A phenylalanine on one strand of the target, a DUF4189 domain-containing protein from Phyllobacteriaceae, meets both CDR1 and CDR3 of the starting nanobody. Around it lie small and nonpolar residues, with an acidic tail nearby.

Target: MNLRKCAAVLSAACLMLGGAALPSQANGIAFAYAPEQGGGVCVGEDAASTIDCARQKCAERAGSIEDCAPMAWCEGPGWSAGVGVMHKEGIHWSEFTCGWPSREAALAAAKVRCDLSFRENIDSCFAGVVYDPEGNEIILDDE

Starting nanobody: QVQLQESGGGLVQAGGSLRLSCAASGNLRRLKYVGWYRQAPGKEREFVAAISRGLTTYYADSVKGRFTISRDNAKNTVYLQMNSLKPEDTAVYYCASFFRGYWGQGTQVTVSS

Co-folded model of the target and the binder:
């Protein structure tokens, strides 16, 4: 499956040369996640290769690429947020939303996503992390 | 930053009991969910038990009725009381903050038949 890593994104950015920093020429962000094992995040120019990059980073933590499901891809990429979800029975996972014009917009989207009136059997859902448009991770304190 | 350190693992006969402790170096109340995972040789790490800041508890089906998780905020410590131990409970047990990157180094629990 993935013969390519995030290196292709770096090469494309270098070819642009017009004052572009690496990731500043990235066309999107991708997330992959293995429940209870961890995840991966990549920025890149192409959805397929960027998703593969995120899955490979996830596999480095989880030990298996097959457990690493692609969770999201957004062009832009804009600001992103990751939420932690705890089911009443203890099953837990993360979800991601991306493509937002600001940190505040990404957090507002996370709040809407975490509205428990729409989520049966969920004890809590909260924003745990924000990503800027370059893919830099900002970890939030738990509520 | 919170650092987590497990203790209390060891060798025990089937049917026996162990109590694991997880000491936090930071303020445990900053973590909404703390609990335990375990990993047996050749298997993926699996969820065991969790406790919320509000003291709601969660258990994997395989340990319900045998394991009890508790939390002492004054001592900044989470406990896992493990009763009626079975050979299939043999694993390295990790204390972790759920949804965060804070993990302990693990403590070995070995249940002999």
């Amino acid at each position: 499956m993935n013969l390519r890593k995030c290196a292709a994104v770096l090469s494309a950015a270098c070819l642009m040369l017009g004052g572009a920093a690496l990731p500043s020429q990235a066309n999107g962000i991708a997330f992959a996640y293995a429940p209870e094992q961890g995840g991966g995040v990549c920025v890149g120019e192409d959805a397929a290769s960027t998703i593969d990059c995120a899955r490979q980073k996830c596999a480095e933590r989880a030990g298996s690429i097959e457990d690493c499901a692609p969770m999201a891809w957004c062009e832009g990429p804009g600001w992103s947020a990751g939420v932690g979800v705890m089911h009443k029975e203890g099953i837990h996972w993360s979800e991601f939303t991306c493509g937002w014009p600001s940190r505040e917009a990404a957090l507002a989207a996370a709040k809407v996503r975490c509205d428990l009136s729409f989520r049966e059997n969920i004890d809590s859902c909260f924003a745990g992390v924000v990503y800027d448009p370059e893919g830099n991770e900002i970890i939030l304190d738990d509520e | 930053q919170v650092q987590l350190q497990e203790s209390g693992g060891g060798l025990v006969q089937a049917g026996g009991s162990l109590r694991l402790s997880c000491a936090a170096s930071g303020n445990l109340r900053r973590l909404k969910y703390v609990g335990w995972y375990r990993q047996a040789p050749g298997k993926e790490r699996e969820f065991v038990a969790a406790i919320s800041r509000g003291l709601t508890t969660y258990y994997a089906d395989s340990v319900k009725g045998r394991f009890t998780i508790s939390r002492d905020n004054a001592k900044n410590t989470v406990y896992l009381q493990m009763n009626s131990l079975k050979p299939e409970d043999t694993a390295v047990y990790y204390c972790a903050s759920f949804f965060r990157g804070y993990w302990g180094q693990g403590t070995q629990v070995t249940v002999s038949s």

All structures and binding outcomes here are computed rather than measured. Numbering is sequential along each chain. Every substitution is made in the binder, and every variant is compared with the baseline, the best design so far.

## Variant 1: position 100

With tryptophan in place of Arg100 in CDR3, the complex is likely tighter. Arginine formed a salt bridge with target Asp142 and hydrogen bonds to the target's backbone. Tryptophan gives these up and spreads across target Gly82, Val83, Gly84, Phe126, Gly128, Val129 and Ile139, while binder Phe99 gains target Trp93. The glycines probably leave room for a broad ring to lie flat. This becomes the baseline.

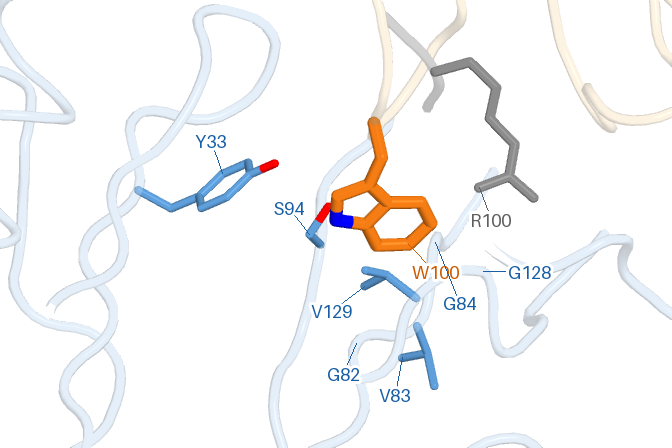
Tryptophan (orange) in place of Arg100 (gray), with target residues in blue, including Gly82, Gly84, Gly128 and Val129. Only one of the repeated predictions is pictured each time, with dashes for its possible hydrogen bonds; the text goes by what most predictions agree on, which may be fewer bonds.

## Variant 2: positions 99, 100 and 101

Valine in place of Phe99, aspartate in place of Trp100 and glutamate in place of Gly101 probably impair binding severely. No reliable pose emerges. These CDR3 changes remove two rings from a largely nonpolar surface and bring negative charge near the acidic tail; either could be responsible.

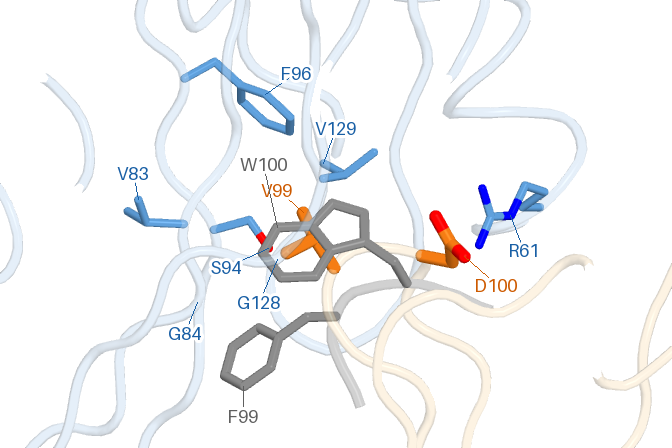
Valine in place of Phe99 and aspartate in place of Trp100, with target Val83, Gly84 and Val129.

## Variant 3: position 33

Consider phenylalanine in place of the binder's Tyr33, in CDR1. Predicted affinity falls sharply, and the binder's placement becomes uncertain. Tyrosine rested against target Met86 and Phe126 and hydrogen-bonded to Ser124. Only its hydroxyl is removed, which suggests that this bond helps anchor the loop.

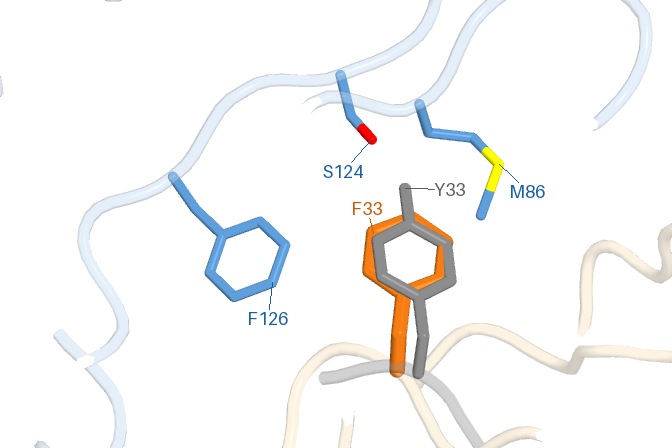
Phenylalanine in place of binder Tyr33, with target Met86, Ser124 and Phe126.

## Variant 4: position 53

Leucine in place of Arg53 in CDR2 is likely detrimental to binding. Arginine only grazed target Asp142 and Glu143, and leucine makes no lasting contact. Opposite charges attract at a distance, which may explain the cost of losing so marginal a residue.

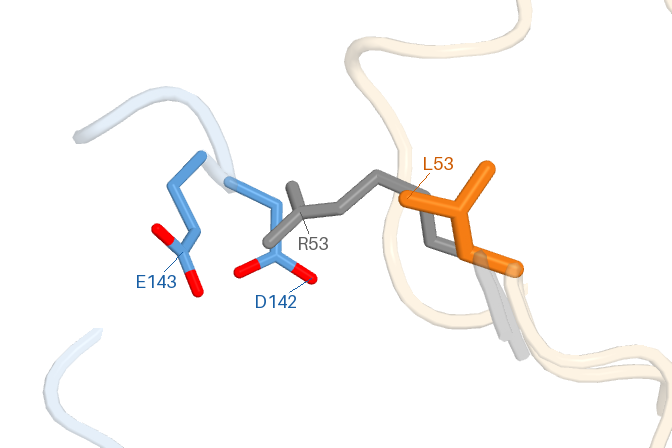
Leucine in place of Arg53, with target Asp142 and Glu143.

## Variant 5: positions 32, 58 and 98

With phenylalanine in place of Lys32, isoleucine in place of Tyr58 and histidine in place of Phe98, the complex is likely far looser. The model cannot settle on a pose. Lys32 touched target Phe126 and Asp142, and Phe98 touched His92. Tyr58, in CDR2, lay on target Met86 and Gly90 and made a hydrogen bond to Asp123 that isoleucine's side chain cannot supply. The three effects cannot be separated.

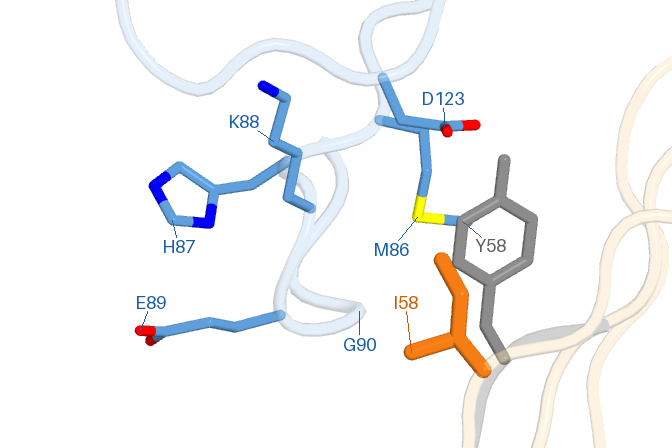
Isoleucine in place of Tyr58, with target Met86, Gly90 and Asp123.

## Variant 6: positions 30 and 99

Aspartate in place of Arg30 and tryptophan in place of Phe99 probably weaken binding greatly, leaving no dependable pose. Arg30, in CDR1, paired with target Asp141, which aspartate would tend to repel. Tryptophan may also be too bulky for the spot Phe99 filled among target Gly84, Val85, His92, Trp93 and Phe126.

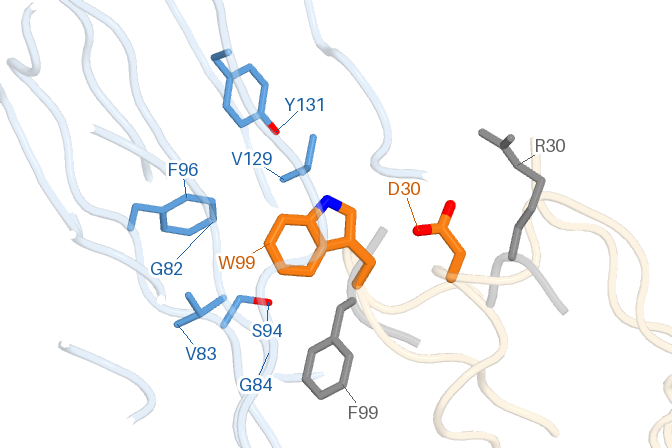
Tryptophan in place of Phe99 and aspartate in place of Arg30, with target Val83, Gly84 and Ser94.

## Variant 7: positions 53, 58 and 99

Consider tyrosine in place of Arg53, phenylalanine in place of Tyr58 and isoleucine in place of Phe99. Computed affinity drops steeply, and the binding arrangement is unresolved. The binder loses a positive charge near the tail, the hydroxyl that reached target Asp123, and a flat ring against the strands. Each loss could contribute.

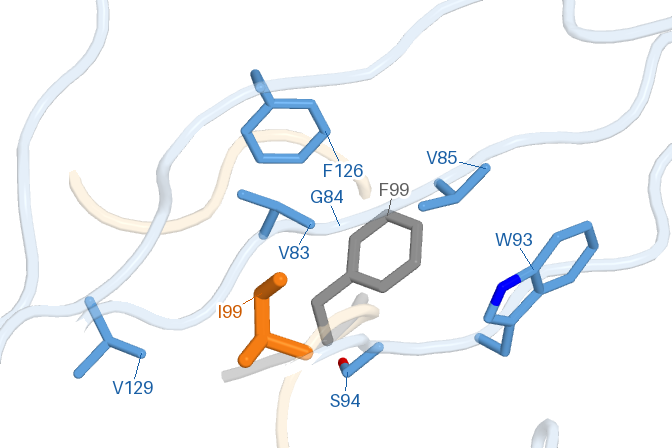
Isoleucine in place of Phe99, with target Gly84, Val85, Trp93 and Phe126.

## Variant 8: position 33

Leucine in place of binder Tyr33 is likely very harmful to binding, and yields no trustworthy pose. Leucine offers nonpolar bulk for target Met86 and Phe126 but, like phenylalanine, has no hydroxyl for Ser124. Hydrophobicity alone seems insufficient here.

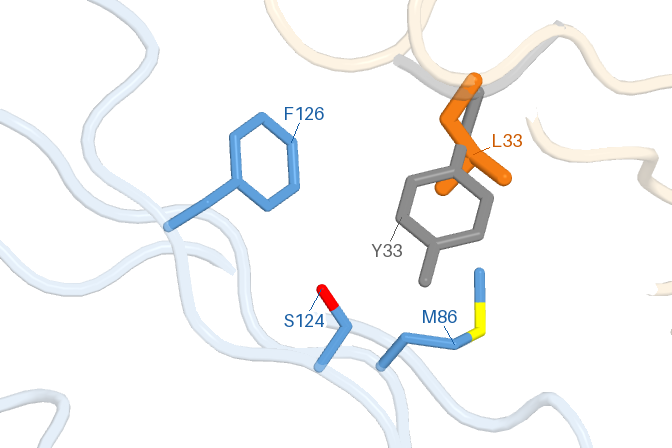
Leucine in place of binder Tyr33, laid onto the baseline's pose, with target Met86, Ser124 and Phe126.

## Variant 9: positions 33 and 100

With phenylalanine in place of binder Tyr33 and tyrosine in place of Trp100, the complex is likely much looser, with no convincing pose. The hydroxyl that bonded to target Ser124 is gone, and a smaller ring replaces the one spanning Gly128 and Val129. Since the first substitution is so costly alone, this says little about the second.

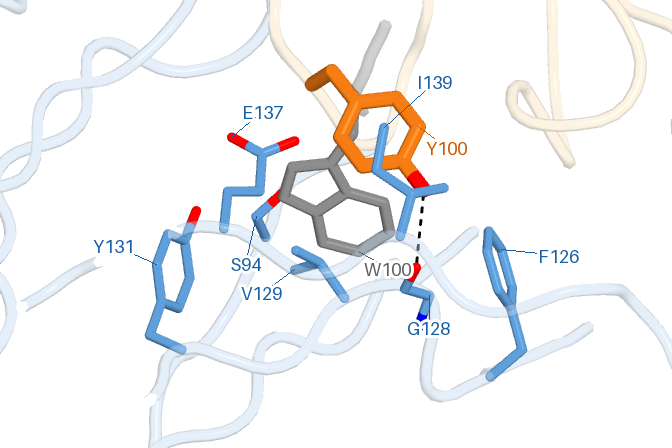
Tyrosine in place of Trp100, with target Phe126, Gly128, Val129 and Ile139.

## Variant 10: positions 33 and 59

Tryptophan in place of binder Tyr33 and valine in place of Tyr59 probably impair binding heavily. The docking is again uncertain. Tyr59, in CDR2, only brushed target Glu89, so suspicion falls on position 33, where tryptophan's different shape may not reproduce the bond to target Ser124.

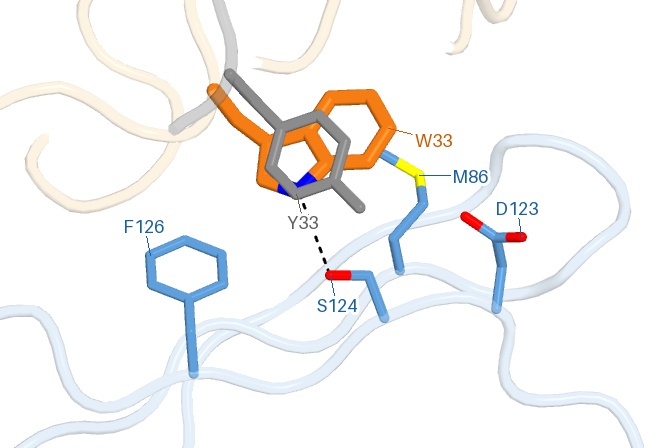
Tryptophan in place of binder Tyr33, with target Met86, Ser124 and Phe126.

## Variant 11: positions 58, 98 and 100

Consider asparagine in place of Tyr58, valine in place of Phe98 and leucine in place of Trp100. Expected affinity is lowered. Asparagine keeps target Met86 and the hydrogen bond to Asp123 but loses Gly90, and valine still touches His92. Leucine gains a backbone hydrogen bond with target Arg61 but retains only Val129 and Ile139 from tryptophan's patch. Reduced packing is a plausible cause.

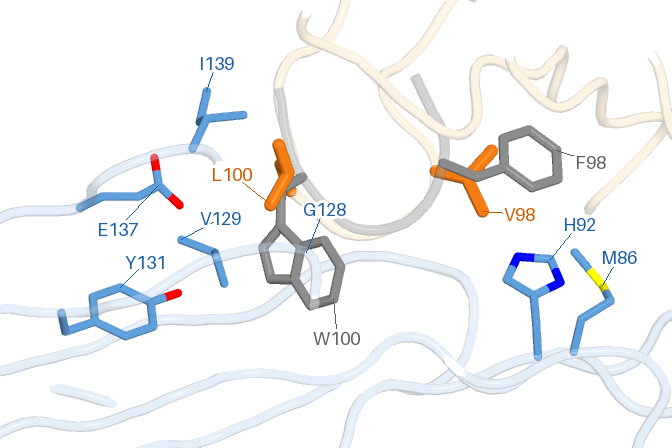
Leucine in place of Trp100 and valine in place of Phe98, with target His92, Val129 and Ile139.

## Variant 12: positions 32 and 54

Arginine in place of Lys32 and aspartate in place of Gly54 are likely beneficial for binding. Arginine stays against target Phe126 without lysine's contact to Asp142, and position 54 makes no persistent contact before or after. The contacts do not explain the gain. Both substitutions join the baseline.

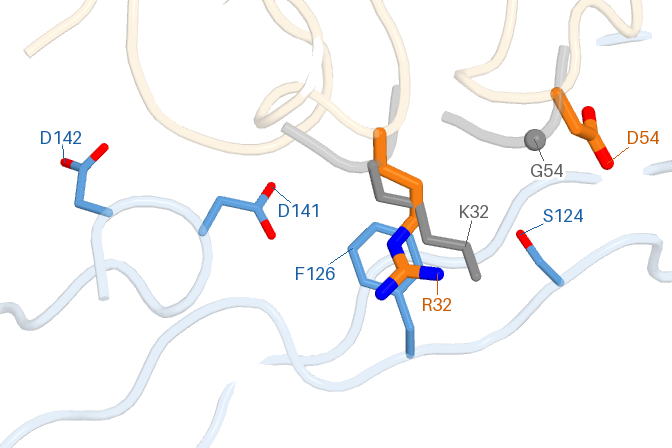
Arginine in place of Lys32 and aspartate in place of Gly54, with target Phe126 and Asp142.

## Variant 13: positions 30 and 102

With lysine in place of Arg30 and arginine in place of Tyr102, the complex is likely tighter. Lysine only skims the acidic tail, as Arg30 does in this baseline. Arg102, in CDR3, forms a salt bridge with target Asp142 where tyrosine had no stable contact. That pairing may account for the gain, though it is not tested alone. Both are carried forward.

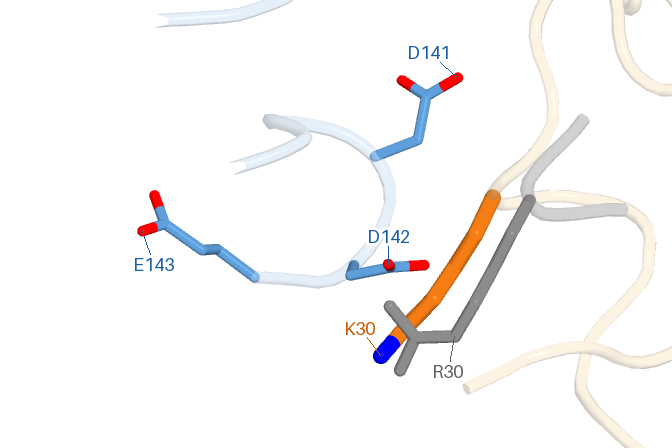
Lysine in place of Arg30, with target Asp141, Asp142 and Glu143.

## Variant 14: positions 31, 56 and 59

Arginine in place of Leu31, lysine in place of Thr56 and arginine in place of Tyr59 probably make little difference to binding. Arg31 and Lys56 form salt bridges with target Asp142 and Asp123 respectively, while Arg59 remains peripheral. However, binder Arg102 loses its bridge to Asp142, and Trp100 loses target Phe126. Gains and losses appear to cancel, and the baseline stands.

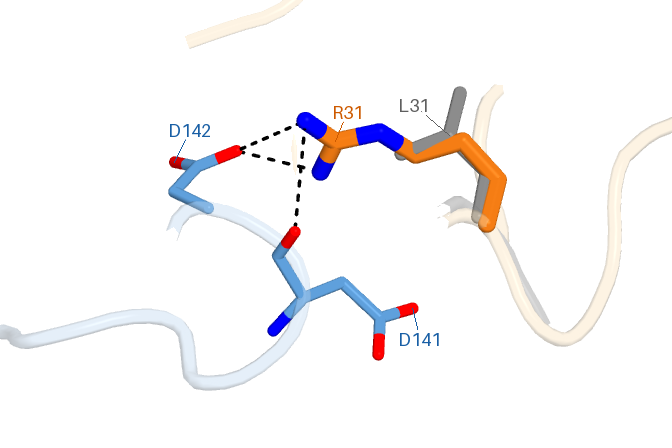
Arginine in place of Leu31, with target Asp141 and Asp142.

## Variant 15: positions 30, 55 and 98

Consider arginine in place of Lys30, glycine in place of Leu55 and leucine in place of Phe98. Predicted affinity is raised. The restored arginine now hydrogen-bonds to the backbone of target Asp141, Asp142 and Glu143. Position 55 stays clear of the target, and Leu98 keeps the contact with His92. A firmer hold on the tail may help, but the credit cannot be divided. All three enter the baseline.

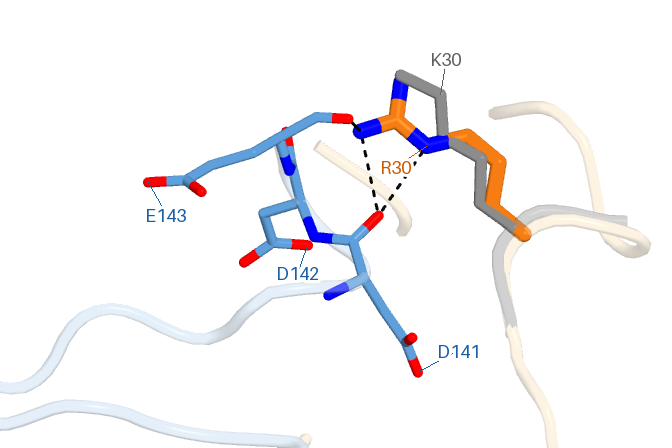
Arginine in place of Lys30, with target Asp141, Asp142 and Glu143.

## Variant 16: positions 32, 98 and 100

Tyrosine in place of Arg32, phenylalanine in place of Leu98 and arginine in place of Trp100 are likely highly detrimental to binding. Tyr32 keeps target Phe126 and Phe98 reaches more of the strands, but Arg100 retains only Ile139. The pose shifts, with binder Phe99 leaving target Val85 and His92 for Gly82, Val83 and Gly128. It seems to fill tryptophan's vacancy at the expense of its own seat.

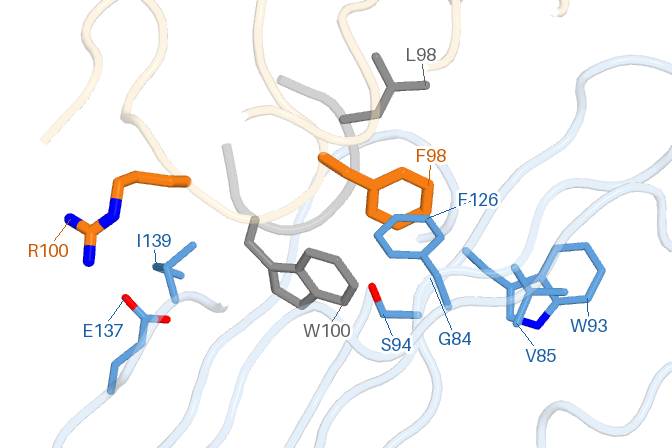
Arginine in place of Trp100 and phenylalanine in place of Leu98, with target Gly84, Trp93, Phe126 and Ile139.

## What the predictions favor

The best design is variant 15, which has a confidently modelled interface and is predicted to bind far better than the start. It carries Arg32, Asp54, Gly55, Leu98, Trp100 and Arg102.

Final nanobody: QVQLQESGGGLVQAGGSLRLSCAASGNLRRLRYVGWYRQAPGKEREFVAAISRDGTTYYADSVKGRFTISRDNAKNTVYLQMNSLKPEDTAVYYCASLFWGRWGQGTQVTVSS

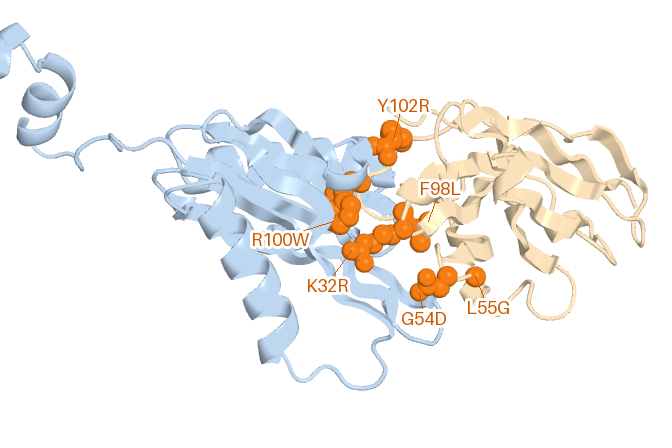
The final complex, with the target pale blue, the binder pale orange and side chains differing from the start as orange spheres.

The predictions favor broad rings on the target's glycine-rich strands: tryptophan at binder position 100, with phenylalanine beside it at 99. They also favor tyrosine at 33, bonded to target Ser124, and at 58, bonded to Asp123, although positions 58 and 99 change only in combinations. Leucine suffices at 98 against target His92, which framework Tyr37 and Phe47 also touch. Arginine suits position 32 against target Phe126, and positions 30, 53 and 102 near the acidic tail.

The changes to avoid are replacing binder Tyr33, giving up the rings at 99 and 100, and removing positive charge beside the tail. Still more positive charge brings no predicted gain in the variant where a new salt bridge displaces an existing one.